# Editing an antibody against a DUF2750 domain-containing protein

The target, a DUF2750 domain-containing protein from Gammaproteobacteria: MTYKLNDKQFESIQKLADHERYDYFLKKVADWEEIWSLHSPEGWVELSSSDGEECLPIWPHPDFAKAWAVDDWSDCQPKAITLEVWLERWTPGLERDNTMLAVFPVDEEEGLVVAPSELKEAILGELEQG

The starting antibody Fv: VH: QVQLQESGPGLVKPSETLSLTCTVSGFSLTIHNLHWVRQAPGKGLEWLGVIGYRGSAYYNTPFTSRLTISVDTSKNQFSLKLSSVTAADTAVYYCARREQMYLGHWGQGTLVTVSS VL: EIVLTQSPDFQSVTPKEKVTITCRASQSIDDDLHWYQQKPDQSPKLLIKHASTLQSGIPSRFSGSGSGTDFTLTINSLEAEDAATYYCQQKDGNFFTFGQGTKLEIK

In silico complex, binder last:
Amino acid sequence: MTYKLNDKQFESIQKLADHERYDYFLKKVADWEEIWSLHSPEGWVELSSSDGEECLPIWPHPDFAKAWAVDDWSDCQPKAITLEVWLERWTPGLERDNTMLAVFPVDEEEGLVVAPSELKEAILGELEQG
Amino acid sequence: QVQLQESGPGLVKPSETLSLTCTVSGFSLTIHNLHWVRQAPGKGLEWLGVIGYRGSAYYNTPFTSRLTISVDTSKNQFSLKLSSVTAADTAVYYCARREQMYLGHWGQGTLVTVSS
Amino acid sequence: EIVLTQSPDFQSVTPKEKVTITCRASQSIDDDLHWYQQKPDQSPKLLIKHASTLQSGIPSRFSGSGSGTDFTLTINSLEAEDAATYYCQQKDGNFFTFGQGTKLEIK
Repeated sequence: MTYKLNDKQFESIQKLADHERYDYFLKKVADWEEIWSLHSPEGWVELSSSDGEECLPIWPHPDFAKAWAVDDWSDCQPKAITLEVWLERWTPGLERDNTMLAVFPVDEEEGLVVAPSELKEAILGELEQG
Repeated sequence: QVQLQESGPGLVKPSETLSLTCTVSGFSLTIHNLHWVRQAPGKGLEWLGVIGYRGSAYYNTPFTSRLTISVDTSKNQFSLKLSSVTAADTAVYYCARREQMYLGHWGQGTLVTVSS
Repeated sequence: EIVLTQSPDFQSVTPKEKVTITCRASQSIDDDLHWYQQKPDQSPKLLIKHASTLQSGIPSRFSGSGSGTDFTLTINSLEAEDAATYYCQQKDGNFFTFGQGTKLEIK
């Protein structure tokens, strides 16, 4: 189960700058305890960053992931990873594979690209902010 | 499988410090902030405070000068200390696990009576 | 600080009737309002989350509605076991707030 996202919110949030979408991502993930990515019959979607790094794209809500999944990715579906499984299993696995994270891509904008351990520390910080 | 269990003395003298422990099992502490809530006899639920895995704690305004919440992750234990107690602090004390924006799992509660 | 005010404080009810309990927030909290049931000598139990979503295992006679500042818990055809105290709750940052409670007793 995830938060309700109306049409106005959907449109306005996608217009935010990369660092603002990153902050939005942290807040929603800490509150709703889910991270969304895209899954196809072939597996999880992976991208190359503008610097040539292998990246997993991630979103705070399935509607944002679905809106990004056009053209070559139109056969992909949003799939959730619980925050607990993300921090315990995904973060170490992604680090072992040298896979970075593209946080909240919109259209051609890849979002901030961060290491999995960096995202973990940011999420833990968000969980403990007043 | 998720379990929370409060423990501590049932009787505390006025002006002393009330100390409780919540022992937890069946889940990872990493994302599950731990809350303390109390209920005086015949009264409603009163939120006391919360603590995260890394030890950051936040307290309800009336308790900021008297309340300390702490965590020992190596023992799966959370602690509550309330100083300078009076009869008004007599209550059932609960620990509860945060899930999203609500408290999905609660301990059974422990009654603490403040009396001479 | 966000204050949650429940109505009524107490209600004596007849089995099979429809019962409505309200919770009013002092400012908008979207749909982030949650309901708990507490039977005598028991811990509170989560009943409804996010205003309208039933927790797993809760009977379908319970429902919740509302958004913004006005929220309603409805018991459609009350059963004797529903005699309890009901609390609403919201989260603002790391701070949790409970309503004062609504006690239901069977006539």

The site is largely helical and acidic. It includes target Met1, Ala30 to Glu33, Glu84 to Glu88, and Lys120 to the terminal Gly130, with Trp32 and several leucines offering nonpolar surface. Numbering is sequential along each chain, rather than by an antibody scheme.

All structures and outcomes here are a model's predictions, unverified by measurement. Each mutant is made from the incumbent, the best design so far, and compared with it.

## Mutant 1

Problem: What follows from changing heavy-chain serine 28 to asparagine, heavy-chain methionine 101 to glycine and light-chain asparagine 94 to histidine?

Solution: The mutant comes out far behind in the prediction. Originally, Ser28 contacts target Glu84 and Glu88, Met101 rests against target Asp31 and Trp32, and Asn94 hydrogen-bonds to the target's Gln129 backbone. No reliable complex emerges, and blame cannot be apportioned.

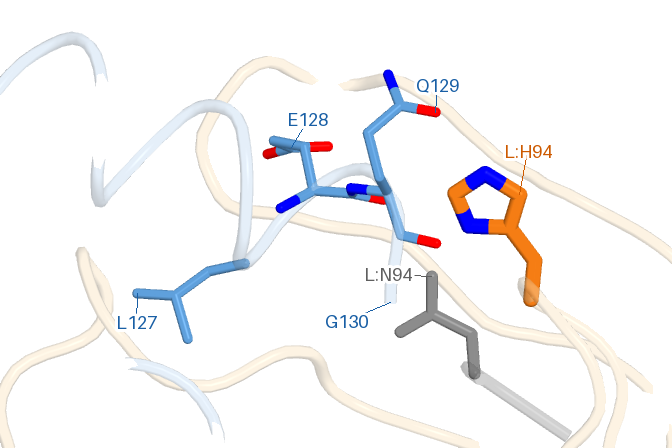
Light-chain asparagine 94 (gray) to histidine (orange), with target Leu127 through Gly130 (blue). Each close-up shows one of several predicted models, with close polar atoms joined by dashes; the text goes by what most predictions agree on, which may be fewer bonds.

## Mutant 2

Problem: How do heavy-chain arginine 54 to histidine and light-chain lysine 49 to phenylalanine fare?

Solution: Predicted affinity is lower. In CDR-H2, His54 still lies against target Leu124 and Glu128 but lacks arginine's salt bridges to Glu121 and Glu128. Framework position 49 loses only a glancing contact with target Met1, so putting mostly neutral histidine beside the acids seems the likelier cause.

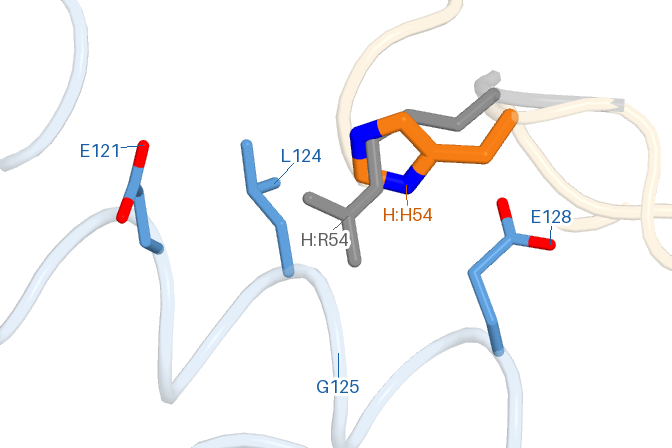
Heavy-chain arginine 54 to histidine, with target Glu121, Leu124 and Glu128.

## Mutant 3

Problem: What happens with heavy-chain arginine 54 to lysine, arginine 98 to phenylalanine and glutamine 100 to lysine?

Solution: The calculation strongly disfavors them. In the incumbent's CDR-H3, Arg98 pairs with target Glu33, while Gln100 hydrogen-bonds to target Trp32 and Glu33. Phenylalanine cannot form a salt bridge, and Lys54 keeps arginine's charge without its shape, but the modelled complex is too uncertain to show which edit matters.

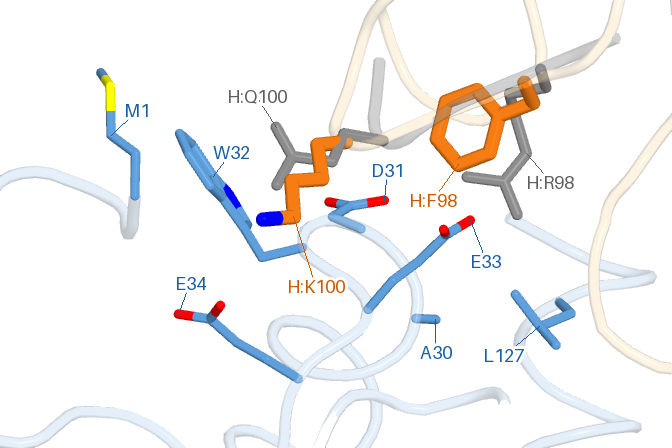
Heavy-chain glutamine 100 to lysine and arginine 98 to phenylalanine, with target residues including Trp32 and Glu33.

## Mutant 4

Problem: Where do heavy-chain threonine 30 to phenylalanine, glycine 52 to threonine and arginine 54 to asparagine leave the design?

Solution: Far behind in the prediction. Thr52 and Asn54 hydrogen-bond to target Glu128, but arginine's salt bridges disappear. Phe30 finds no stable partner where threonine grazed the target's leucines. Neutral hydrogen bonds may be poor compensation for the lost charge.

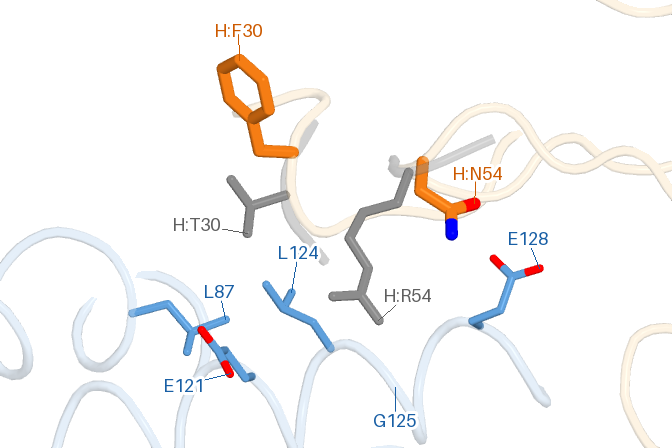
Heavy-chain arginine 54 to asparagine and threonine 30 to phenylalanine, with target Leu87, Glu121, Leu124 and Glu128.

## Mutant 5

Problem: What is the effect of heavy-chain asparagine 33 to serine with light-chain lysine 91 to arginine?

Solution: The pair lowers predicted affinity. Arg91 preserves the salt bridge to target Asp31, whereas Ser33, in CDR-H1, loses the hydrogen bond to the target's Leu127 backbone. Serine may be too short, although neither edit is tested alone.

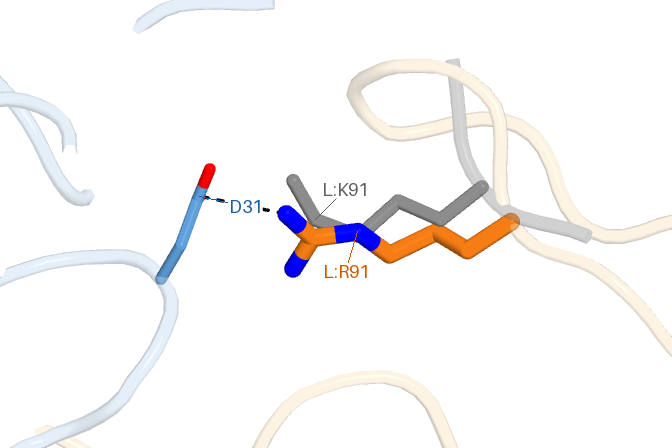
Light-chain lysine 91 to arginine, with target Asp31.

## Mutant 6

Problem: How do heavy-chain isoleucine 31 to asparagine, heavy-chain glycine 55 to leucine and light-chain threonine 53 to serine compare?

Solution: This mutant is disfavored by the calculation. Ile31 nestles among target Glu33, Leu83, Glu84 and Leu127, while Asn31 only skims the surface. Leu55 makes no lasting contact, and Ser53 stays against target Met1. Reduced packing at position 31 is a plausible cause.

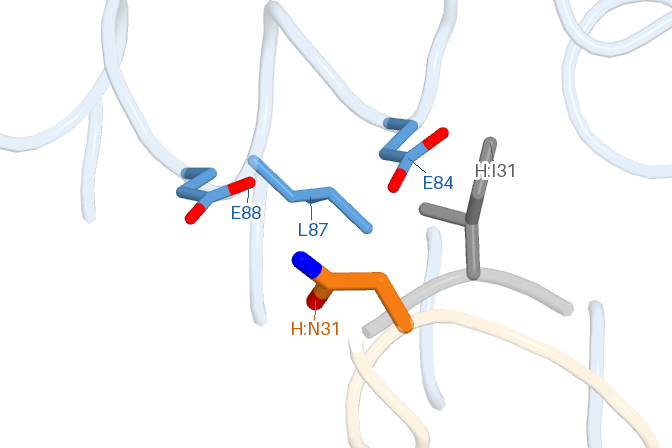
Heavy-chain isoleucine 31 to asparagine, with the old binder overlaid on the new pose beside target Glu84, Leu87 and Glu88.

## Mutant 7

Problem: What does heavy-chain tyrosine 58 to histidine do in CDR-H2?

Solution: It comes out ahead in the prediction and is carried forward. Tyrosine lies against target Glu128 and Gln129. Histidine keeps its hydrogen bond to the Glu128 backbone, shifts its packing to target Gly130 and bonds to that backbone too. A smaller polar ring may suit the end of the target chain.

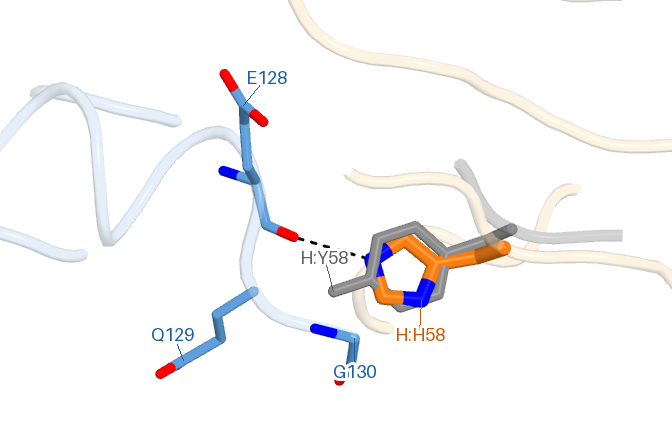
Heavy-chain tyrosine 58 to histidine, with target Glu128, Gln129 and Gly130.

## Mutant 8

Problem: How does heavy-chain asparagine 33 to histidine compare with the new incumbent?

Solution: Its predicted affinity is lower. His33 retains the bond to the target's Leu127 backbone and adds packing there, but heavy-chain Tyr53 loses its bond to target Glu128, and heavy-chain His58 leaves target Gly130. The bulkier ring may displace neighboring contacts.

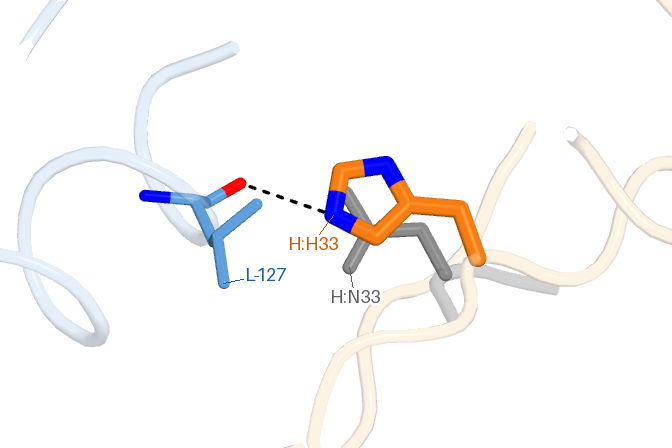
Heavy-chain asparagine 33 to histidine, with target Leu127.

## Mutant 9

Problem: What comes of heavy-chain tyrosine 53 to valine in CDR-H2?

Solution: The prediction is about level, so the incumbent stays. Val53 keeps the backbone hydrogen bond to target Glu128 and adds nonpolar contact with target Leu124 and Leu127. Losses elsewhere may offset this, including heavy-chain Ile31's packing against target Glu33 and Leu83.

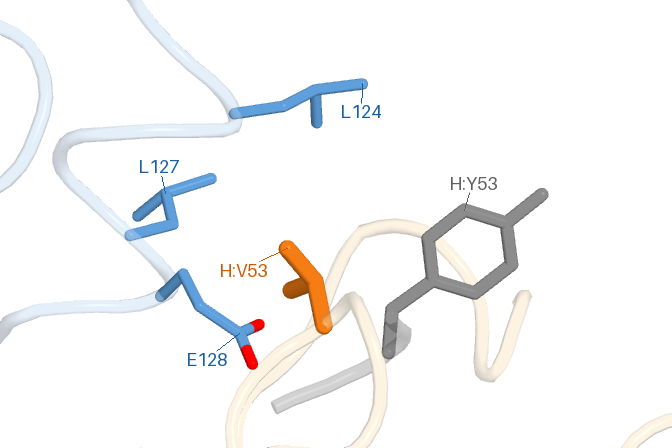
Heavy-chain tyrosine 53 to valine, with target Leu124, Leu127 and Glu128.

## Mutant 10

Problem: How does heavy-chain arginine 54 to asparagine fare alone?

Solution: The calculation disfavors it. Asn54 still touches target Glu128 but gives up the salt bridges and the contact with target Leu124. This isolated edit supports the inference that the acidic helix prefers a long, positive side chain.

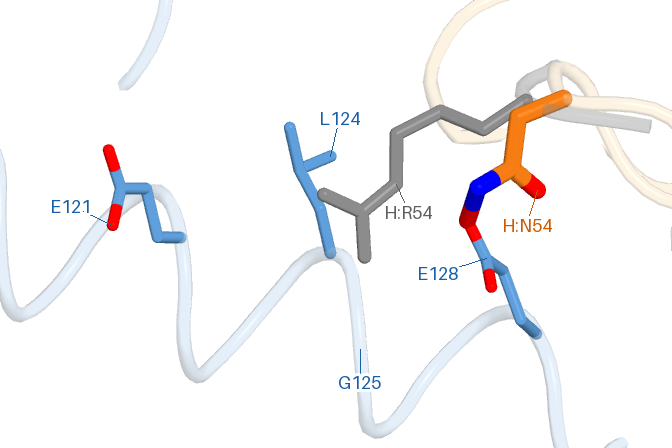
Heavy-chain arginine 54 to asparagine, with target Glu121, Leu124 and Glu128.

## Mutant 11

Problem: What does heavy-chain methionine 101 to aspartate do in CDR-H3?

Solution: Predicted affinity is much lower. Methionine lies against target Asp31 and Trp32, whereas the mutant cannot be placed with confidence. Aspartate probably both removes nonpolar packing and brings a negative charge next to the target's own.

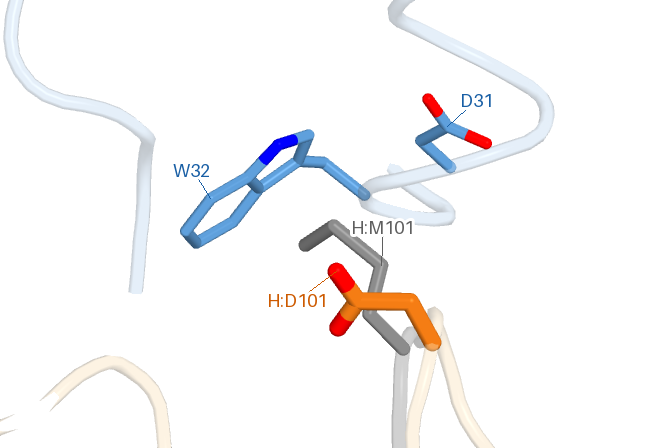
Heavy-chain methionine 101 to aspartate, with target Asp31 and Trp32.

## Mutant 12

Problem: What results from heavy-chain isoleucine 31 to leucine with methionine 101 to histidine?

Solution: The pair falls far behind in the prediction. Both original residues supply packing, and there is no trustworthy structure to show what replaces it. Mutant 11 makes the loss of Met101 a suspect, without clearing leucine.

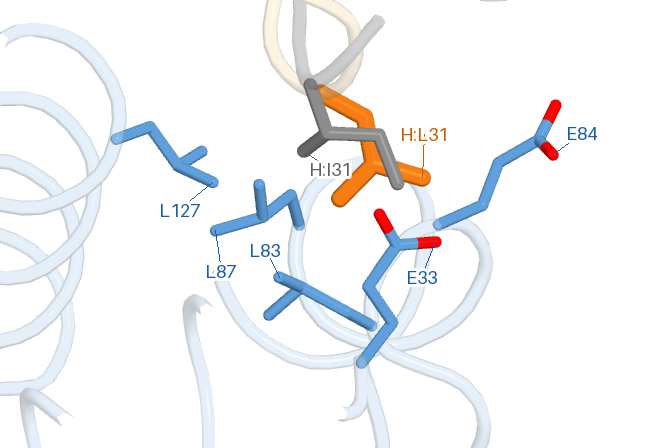
Heavy-chain isoleucine 31 to leucine, with target Glu33, Leu83, Glu84, Leu87 and Leu127.

## Mutant 13

Problem: Where do heavy-chain tyrosine 53 to isoleucine, light-chain aspartate 31 to serine and light-chain aspartate 32 to asparagine leave the design?

Solution: Predicted affinity is higher, and all three edits enter the incumbent. The contacts offer little explanation. Ile53 keeps the backbone bond to target Glu128, Ser31 drops a marginal contact with target Lys4, and Asn32 still only brushes target Trp32. Heavy-chain Arg54 even loses its salt bridge to target Glu128, and heavy-chain His58 its hold on target Gly130. Removing negative charge from CDR-L1 may ease repulsion from the acidic target.

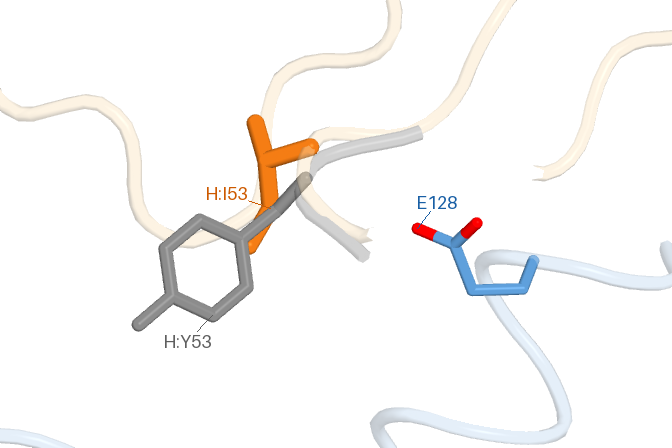
Heavy-chain tyrosine 53 to isoleucine, with target Glu128.

## Mutant 14

Problem: What follows from heavy-chain glycine 52 to threonine and serine 56 to histidine?

Solution: They are heavily disfavored by the calculation. Both new residues touch and hydrogen-bond to target Glu128, as Ser56 already does, but position 56 loses its backbone bond, and heavy-chain Asn33 loses its bond to target Leu127. Extra bulk may crowd this part of CDR-H2.

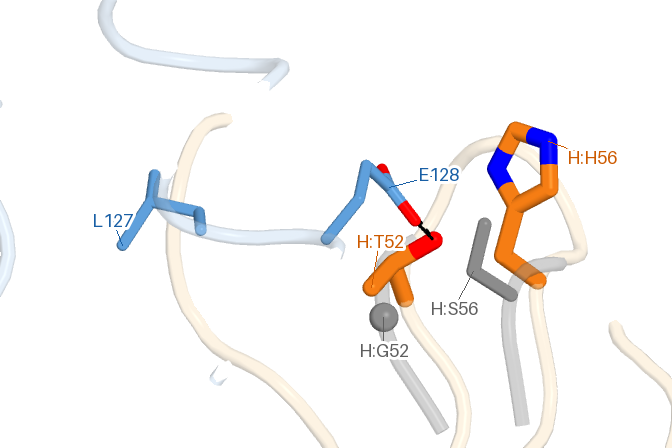
Heavy-chain serine 56 to histidine and glycine 52 to threonine, with target Leu127 and Glu128.

## Mutant 15

Problem: How does heavy-chain isoleucine 31 to proline fare in CDR-H1?

Solution: It comes out behind in the prediction. Pro31 keeps contact with target Leu83 and Glu84 and trades Glu33 and Leu127 for Leu87. That exchange does not clearly explain the result; proline's restricted backbone may suit the loop poorly.

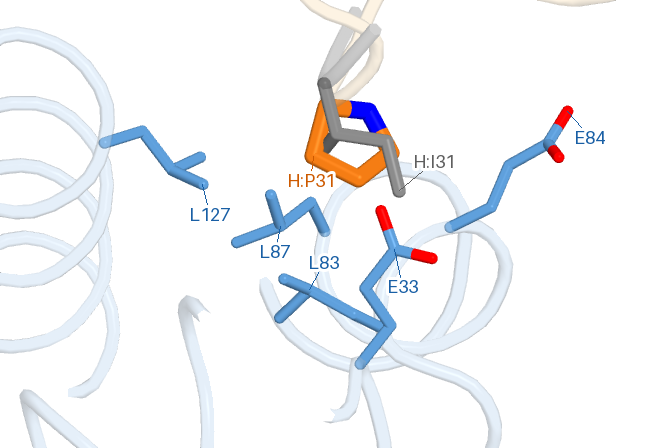
Heavy-chain isoleucine 31 to proline, with target Glu33, Leu83, Glu84, Leu87 and Leu127.

## Mutant 16

Problem: What is the effect of heavy-chain isoleucine 31 to tyrosine with isoleucine 53 to valine?

Solution: The calculation favors this mutant, which becomes the incumbent. Tyr31 leaves isoleucine's partners to lie against target Leu87 and Glu88 and hydrogen-bond to Glu88 and Lys120. Val53 adds packing against target Leu124 and Leu127. Heavy-chain His32 gains a bond to target Glu84, while heavy-chain Arg98 loses its salt bridge to target Glu33. Tyrosine's ring and hydroxyl seem suited to this mixed surface, but neither edit is isolated in this background.

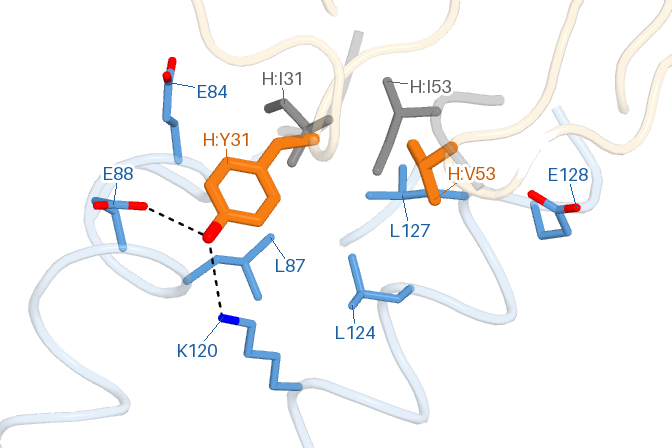
Heavy-chain isoleucine 31 to tyrosine and isoleucine 53 to valine, with target Leu87, Glu88, Lys120, Leu124 and Leu127.

## What this target wants

Mutant 16 is the best overall, far ahead of the start in the prediction and with a confidently modelled interface. Its new residues are heavy-chain Tyr31, Val53 and His58, and light-chain Ser31 and Asn32.

Its sequence: VH: QVQLQESGPGLVKPSETLSLTCTVSGFSLTYHNLHWVRQAPGKGLEWLGVIGVRGSAHYNTPFTSRLTISVDTSKNQFSLKLSSVTAADTAVYYCARREQMYLGHWGQGTLVTVSS VL: EIVLTQSPDFQSVTPKEKVTITCRASQSIDSNLHWYQQKPDQSPKLLIKHASTLQSGIPSRFSGSGSGTDFTLTINSLEAEDAATYYCQQKDGNFFTFGQGTKLEIK

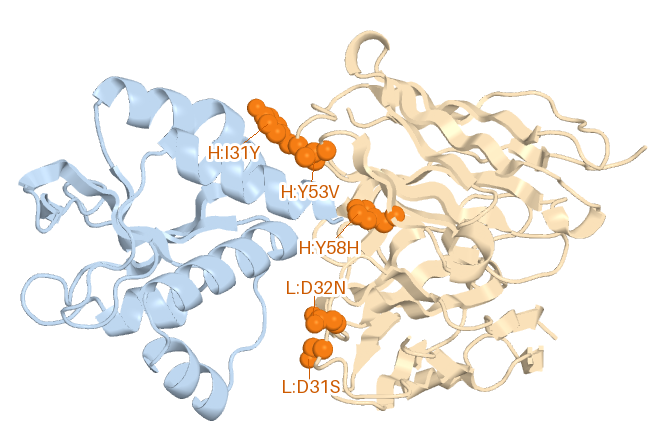
The final complex, with the target pale blue, the binder pale orange and side chains that differ from the start as orange spheres.

The predictions favor a long, positive residue at heavy-chain 54, facing target Glu121, and a flexible nonpolar one at heavy-chain 101, against target Asp31 and Trp32. Along the target's terminal backbone, they prefer the modestly sized hydrogen-bonding side chains of heavy-chain Asn33 and His58. Single edits support each of these choices.

Combined edits suggest a polar aromatic at heavy-chain 31, a branched nonpolar residue at heavy-chain 53, and neutral residues at light-chain 31 and 32. The favored design also keeps heavy-chain Arg98 and Gln100 along target Ala30 to Glu33, and light-chain Lys91 paired with target Asp31.

The predictions argue against replacing heavy-chain Arg54 or Met101, placing proline at heavy-chain 31 and, less certainly, enlarging heavy-chain Gly52 or Ser56. They favor new contacts only when these outweigh what is lost elsewhere in the interface.